The target is the bacterial folate-pathway enzyme 2-amino-4-hydroxy-6-hydroxymethyldihydropteridine pyrophosphokinase. The site combines one face of a helix with a neighbouring strand and nearby loops, and the binder is a helical miniprotein of 83 residues.

Target sequence: MNTWIGLGSNLGNSRSLIVSALAELGIHPGIRVVRCSAMYRTSPWGVSEQPDFLNAVAELETTLSAQDTLTVLLKAESALGRTRKERRWGPRNIDIDLLLYGSEIYVLPELRVPHPRMHRRRFVLIPLAELEPDLVIPGRGTVAGCLRRLDRESSRDKHDVIEKLGP

Starting binder: SEEEKDRRAMERIERLVRENRLTEEEVRELEEDMAEAKEEYKRIEEQFSDEESLRIIRAGMRKRLLVAGRQAVERAREKRRRQ

A model of the two together, with the target as the first chain:
Amino acid sequence: MNTWIGLGSNLGNSRSLIVSALAELGIHPGIRVVRCSAMYRTSPWGVSEQPDFLNAVAELETTLSAQDTLTVLLKAESALGRTRKERRWGPRNIDIDLLLYGSEIYVLPELRVPHPRMHRRRFVLIPLAELEPDLVIPGRGTVAGCLRRLDRESSRDKHDVIEKLGP
Amino acid sequence: SEEEKDRRAMERIERLVRENRLTEEEVRELEEDMAEAKEEYKRIEEQFSDEESLRIIRAGMRKRLLVAGRQAVERAREKRRRQ
């Protein structure tokens, strides 16, 4: 089953945390990391006073159910969120979101696929468009279409600045 | 060194094979699984150019190979239990 995930981190070692998430997910024998987008830096309204977010998306191949895939994502998130006992580097924080599970739709308390907000999030849609602009979000249209709609509706005063980073 | 860590991971897998007396067929299956895992991590590795990212991915690969070894042992034990 083709599956898409979002990865995000807002700490100073954010690149390393996102790469660690990819490496961790590949450990599970039912999951293969097919490809990952570039890293994208998000600055709230372009203001540099707050920590920047790094975001990426990845395509996975999974032999697991949607629920079991989500369980693996949550375990990886937890493992990488744990601070080492040494604590000399401060807390580490990584978010891993299940975006799509093939073309399937789940509306359950602990399993919502497509991710309910992905179609309104540039930090998800822009990396997805890098990899697969014609990817269909069930009930919402293509990734490229969702981005076009946001561009027409956006208040430039209120949207984040998103910068693609090098490899 | 990364090379020494690779060597130690392979030594642990070899120990699993010997201690659990995997058959030639079971070893061949394990070797195939490990080769596939190496190719998967090589593709991930190719998307990054910085030394830190490459080190992280290589460590992940070692862990994935150990999982393959443990699964091979578990499959062998399960097969014997059903007989």

Nothing here is measured experimentally: all structures and binding effects are computational predictions. Each candidate mutates the running best, initially the starting binder.

Problem: Binder Ser49, in a loop, hydrogen-bonds to the backbone of target Pro167. What does Ser49Pro do?

Solution: Predicted binding is improved, and this becomes the running best. Proline packs against target Pro167 and may stiffen the loop. Binder Arg43, Ile44 and Gln47 gain contacts with target Val34, Leu22 and Ser37, respectively.

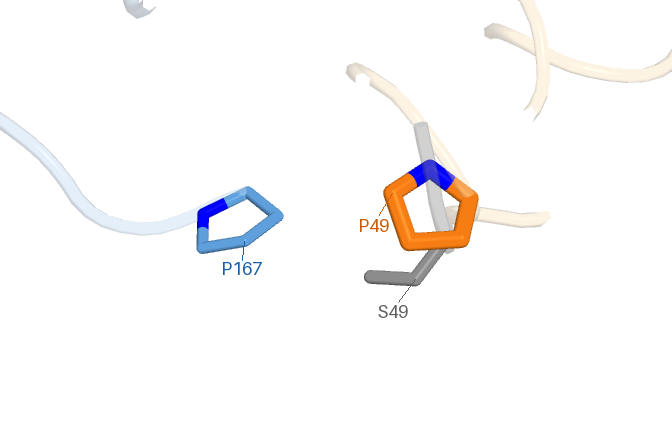
Ser49Pro beside target Pro167, with the old side chain gray, the new one orange and the target blue. Only one of the repeated predictions is pictured each time, with dashes for its possible hydrogen bonds; the description keeps to bonds found in a majority of the models.

Problem: Binder Asp50 forms a salt bridge with target Arg15. On helix 3, Gly60 grazes target Ala23 and Ile27, and Val67 meets target Pro29. How does Asp50Ile/Gly60Ile/Val67Phe fare?

Solution: The predicted loss is large, with no reliable binding pose. Removing the charge and crowding the helix face may both contribute.

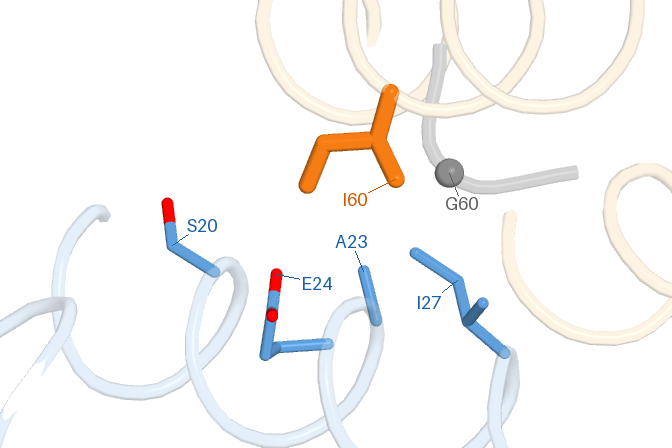
Gly60Ile near target Ala23 and Ile27.

Problem: Binder Gln47 touches target Cys36 and Ser37, Phe48 lies against target Val19, Leu22, Cys36 and Met39, and Asp50 pairs with target Arg15. What follows from Gln47Leu/Phe48Gln/Asp50Tyr?

Solution: Predicted binding is sharply reduced, and the binder's placement is uncertain. Polar glutamine probably covers the hydrophobic patch poorly, though its effect is not isolated.

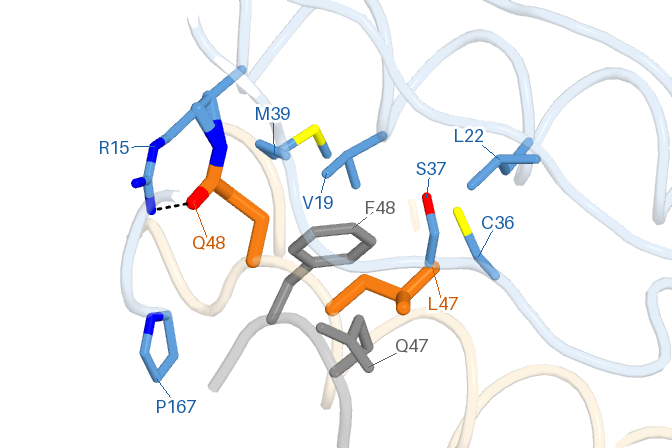
Phe48Gln and Gln47Leu with target Val19, Leu22, Cys36 and Met39.

Problem: Binder Ile44 contacts target Leu22 and Val33, Ser53 meets target Val19, and Ile56 spans target Ser16, Val19 and Ser20. What about Ile44Tyr/Ser53Ile/Ile56Gln?

Solution: It is predicted to be severely damaging, and no dependable pose emerges. Bulkier residues at 44 and 53 may not fit, while glutamine offers less nonpolar surface.

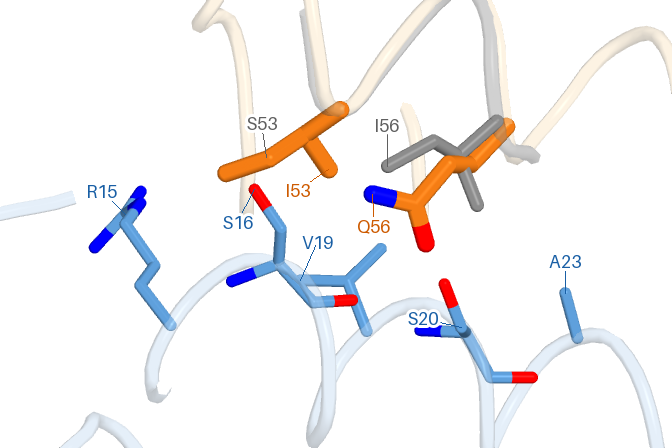
Ile56Gln and Ser53Ile, overlaid on the earlier pose, near target Ser16, Val19 and Ser20.

Problem: Binder Tyr41 rests on target Ala23 and Gly26 and hydrogen-bonds to the target backbone at Ala23 and Ile27. Ile44 touches target Leu22 and Val33, and Asp50 pairs with target Arg15. How does Tyr41Met/Ile44Leu/Asp50Tyr compare?

Solution: A large predicted loss results. The binder shifts, and none of the new residues keeps a steady contact, perhaps because the lost polar interactions help set its position.

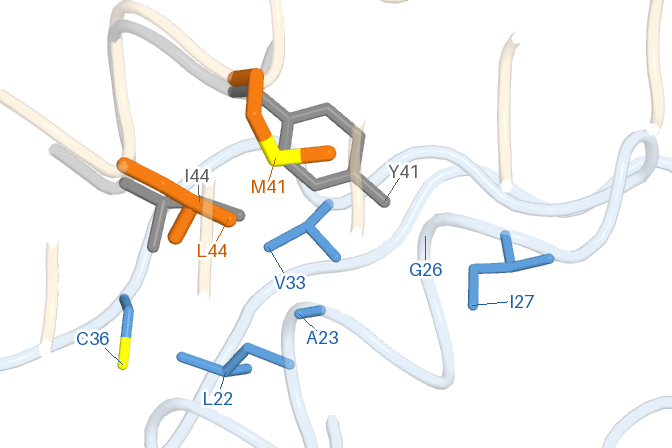
Tyr41Met and Ile44Leu with target Leu22, Ala23, Ile27 and Val33.

Problem: Binder Tyr41 bonds to the target helix backbone, Gln47 touches target Cys36 and Ser37, and Arg64 bonds to the backbone of target Gly26 while leaning on target Ile27. What does Tyr41Arg/Gln47Ile/Arg64Gln do?

Solution: Predicted binding is greatly reduced, without a trustworthy pose. Disrupted backbone hydrogen bonding is one plausible cause.

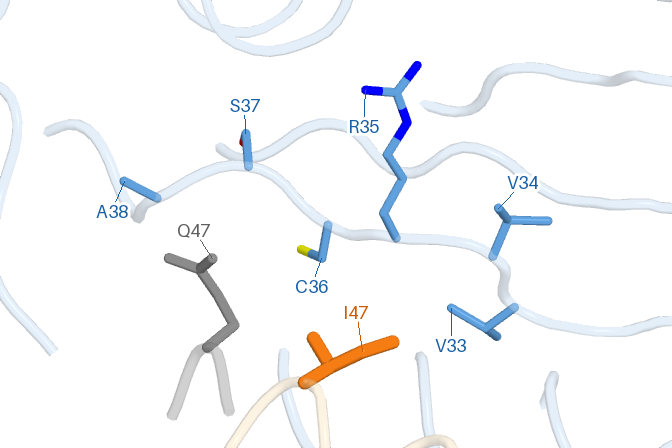
Gln47Ile beside target Arg35, Cys36 and Ser37.

Problem: Binder Ile44 and Gln47 lie along the target strand at Val33 and Cys36, while Gly60 skims target Ala23 and Ile27. How does Ile44Lys/Gln47Leu/Gly60His fare?

Solution: The set is predicted to be highly damaging and leaves the pose unresolved. Lysine may bury a charge, and histidine may need room that is unavailable.

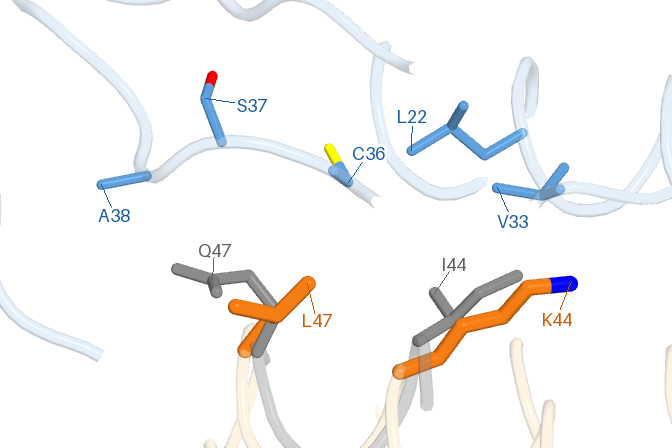
Ile44Lys and Gln47Leu with target Leu22, Val33 and Cys36.

Problem: On binder helix 2, Glu36 brushes target Arg32, Arg43 bonds to the backbone of target Val34, and Ile44 contacts target Leu22 and Val33. What comes of Glu36Leu/Arg43Lys/Ile44Pro?

Solution: Predicted binding is reduced. Leu36 and Pro44 make no lasting contact, Lys43 only grazes target Val34, and binder Tyr41 loses contacts. Proline may distort the helix, outweighing new hydrogen bonds from binder Gln47 and Ser53.

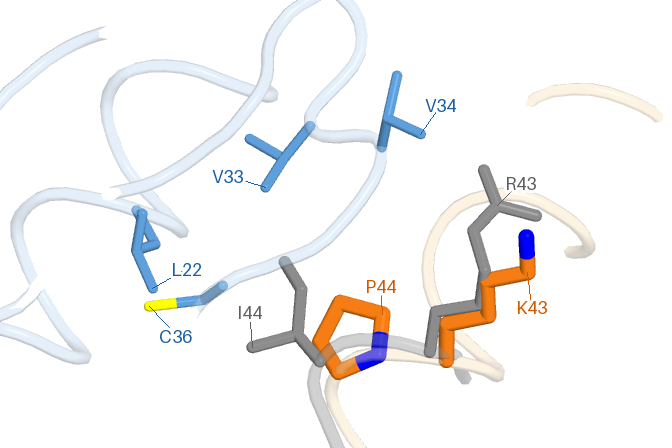
Arg43Lys and Ile44Pro near target Leu22, Val33 and Val34.

Problem: Binder Tyr41 bonds to the target backbone at Ala23 and Ile27, Glu52 hydrogen-bonds to target Ser16, and Ile56 covers target Ser16, Val19 and Ser20. What about Tyr41Trp/Glu52Tyr/Ile56Leu?

Solution: There is a predicted loss. Trp41 and Tyr52 pack against the target without those hydrogen bonds, and Leu56 misses target Ser20. Packing alone seems a poor substitute for the polar contacts.

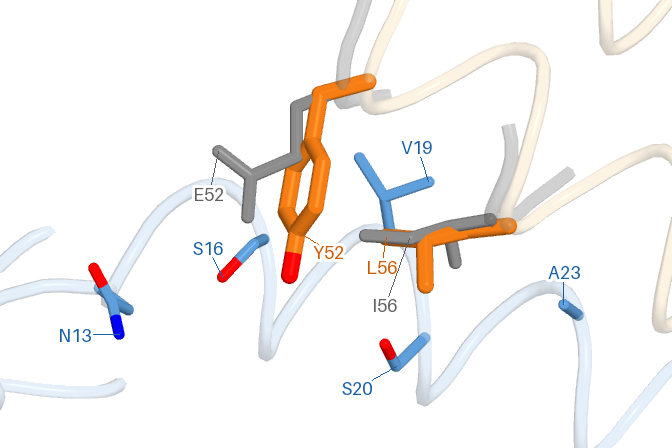
Ile56Leu and Glu52Tyr with target Ser16, Val19 and Ser20.

Problem: Binder Lys79, late in helix 3, has no stable target contact. What does Lys79Arg do?

Solution: Predicted binding is essentially unchanged, and the mutation is not kept. Arginine preserves the charge and likewise stays off the target.

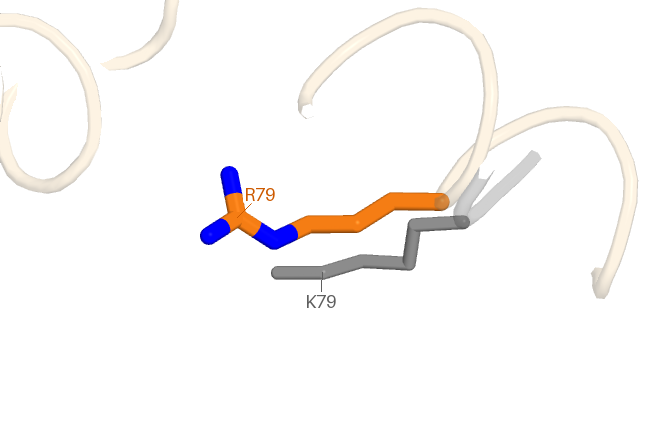
Lys79Arg, with no target residue close enough to draw.

Problem: Binder Ile13 and Glu14, on helix 1, make no steady target contact, while Ile57 on helix 3 touches target Val19. How does Ile13Ala/Glu14Arg/Ile57Leu compare?

Solution: A predicted gain makes it the running best. Leu57 reaches target Ala23 as well as Val19, while other contacts come and go. Leucine's shape may suit this surface, but the helix 1 mutations could also contribute.

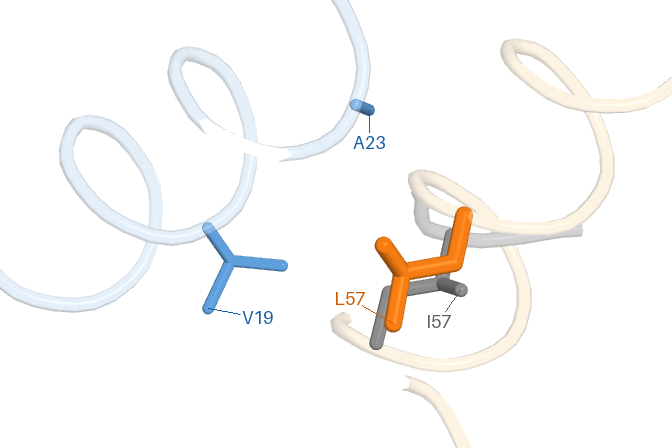
Ile57Leu beside target Val19 and Ala23.

Problem: Binder Phe48 covers the hydrophobic patch, Arg64 lies on target Ile27 and Pro29, and Val67 also meets that proline. What follows from Phe48His/Arg64Tyr/Val67Ala?

Solution: Predicted binding is strongly reduced, with no convincing pose. More polar histidine and shorter alanine probably weaken packing at opposite ends of the site.

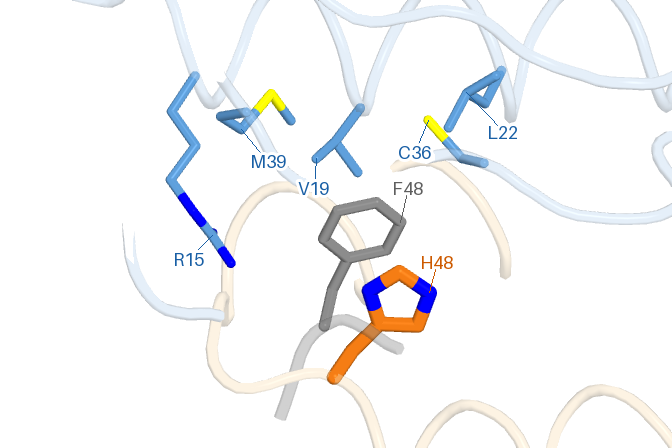
Phe48His, overlaid on the earlier pose, near target Val19, Leu22, Cys36 and Met39.

Problem: Binder Phe48 occupies the same patch, Asp50 and Ser53 both bond to target Arg15, and Ser53 also touches target Val19. What does Phe48Tyr/Asp50Val/Ser53Thr do?

Solution: The predicted loss is large, and the binder cannot be placed confidently. A buried hydroxyl and a missing salt bridge are both possible causes.

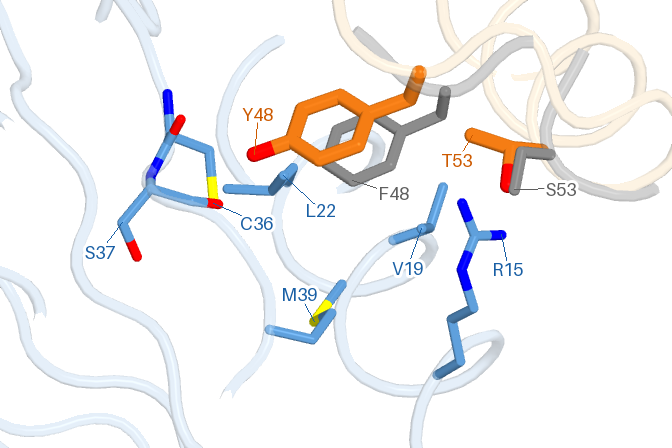
Phe48Tyr and Ser53Thr, overlaid on the earlier pose, near target Arg15, Val19 and Leu22.

Problem: Binder Gln71 rests against target Pro29. How does Gln71Met fare?

Solution: It is predicted to be tolerated, without a clear gain, and is not carried forward. Methionine makes the same contact, suggesting that this edge position does not need an amide.

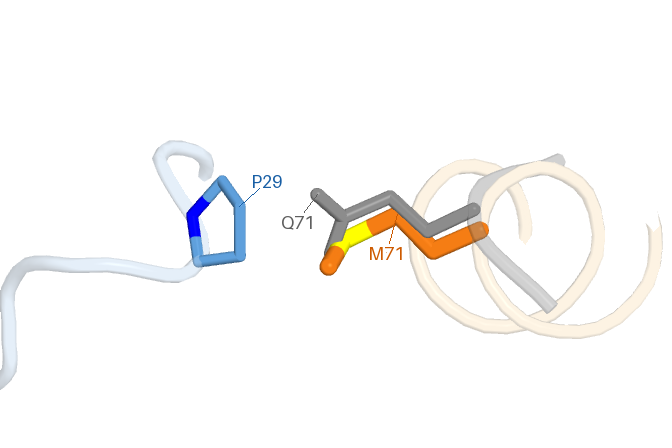
Gln71Met beside target Pro29.

Problem: Binder Ala9 and Leu16 lack steady target contacts, while Glu40 on helix 2 lies against target Arg32. What comes of Ala9Val/Leu16Met/Glu40Met?

Solution: The set is predicted to be advantageous and becomes the running best. Met40 keeps target Arg32 and adds target Gly26 and Val33, while Val9 and Met16 remain off the interface. Broader nonpolar packing is a likely reason, though no candidate tests Glu40Met alone.

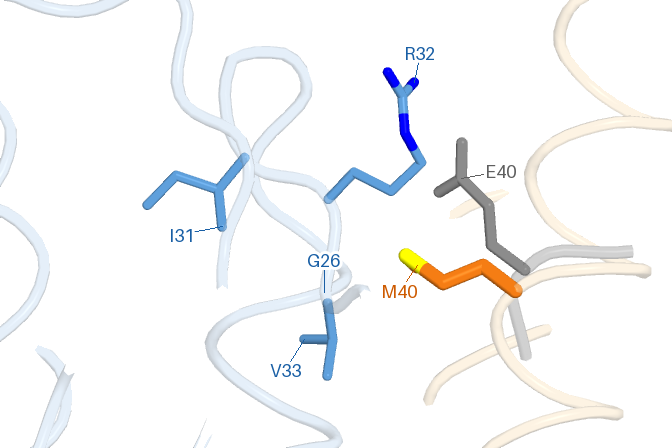
Glu40Met with target Gly26, Arg32 and Val33.

Problem: Binder Phe48 sits on the hydrophobic patch, Leu57 on target Val19 and Ala23, and Gln71 on target Pro29. What about Phe48Tyr/Leu57Gln/Gln71Leu?

Solution: Predicted binding is heavily reduced, and the pose is unreliable. Polar groups at 48 and 57 probably suit the nonpolar surface around target Val19 poorly.

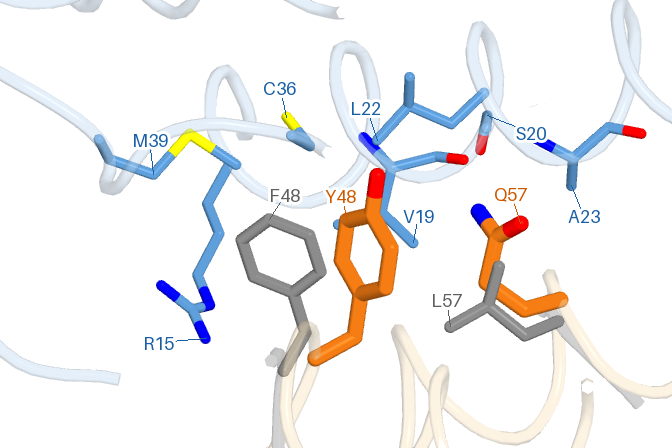
Phe48Tyr and Leu57Gln, overlaid on the earlier pose, near target Val19, Leu22 and Ala23.

Problem: Binder Arg43 and Glu52 now only brush target Val34 and Ser16, respectively, while Ile56 spans target Ser16, Val19 and Ser20. How does Arg43Phe/Glu52Asn/Ile56Phe compare?

Solution: It brings a large predicted loss. Phe43 packs against target Val34 and Arg35, and Asn52 grazes target Ser16. However, Phe56 misses target Val19 and binder Phe48 loses target Leu22, suggesting that the added bulk disturbs the central packing.

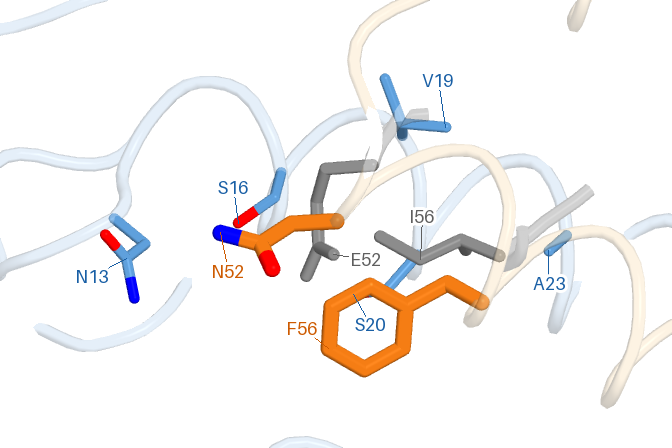
Ile56Phe and Glu52Asn near target Ser16, Val19 and Ser20.

The overall best carries Ala9Val/Ile13Ala/Glu14Arg/Leu16Met/Glu40Met/Ser49Pro/Ile57Leu. Its predicted binding is greatly improved over the start, and its interface is modelled with confidence.

Final binder: SEEEKDRRVMERARRMVRENRLTEEEVRELEEDMAEAKEMYKRIEEQFPDEESLRILRAGMRKRLLVAGRQAVERAREKRRRQ

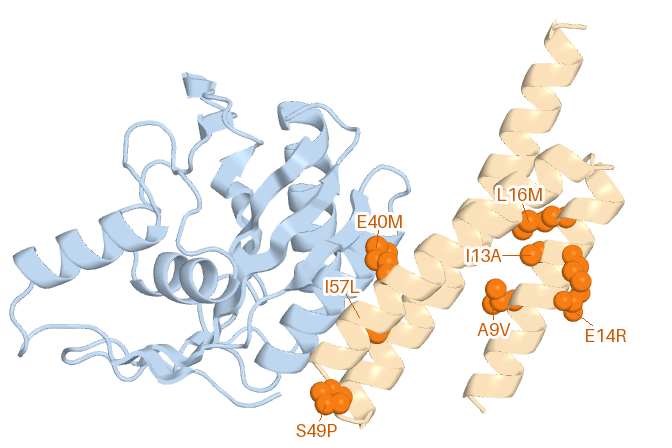
The final complex, with the target pale blue, the binder pale orange and the mutated side chains as orange spheres.

The predictions favor a hydrophobic centre: binder Phe48 on target Val19, Leu22, Cys36 and Met39, aliphatic Ile56 and Leu57 along the target helix, and Met40 and Ile44 against target Val33. Proline at binder position 49 is the only individually isolated gain.

Around that centre, they favor polar anchors: binder Tyr41 and Gln47 bonding to the target backbone, and Asp50 pairing with target Arg15. Binder Lys63, Arg64, Val67 and Gln71 cover the edge at target Ile27 and Pro29, where position 71 also accepts methionine.

They disfavor candidates with added polarity at binder positions 48, 56 or 57, bulk at 60, aromatics at 44 or 56, lysine or proline at 44, or missing polar anchors. These mutations all appear in combinations, so each individual warning remains an inference.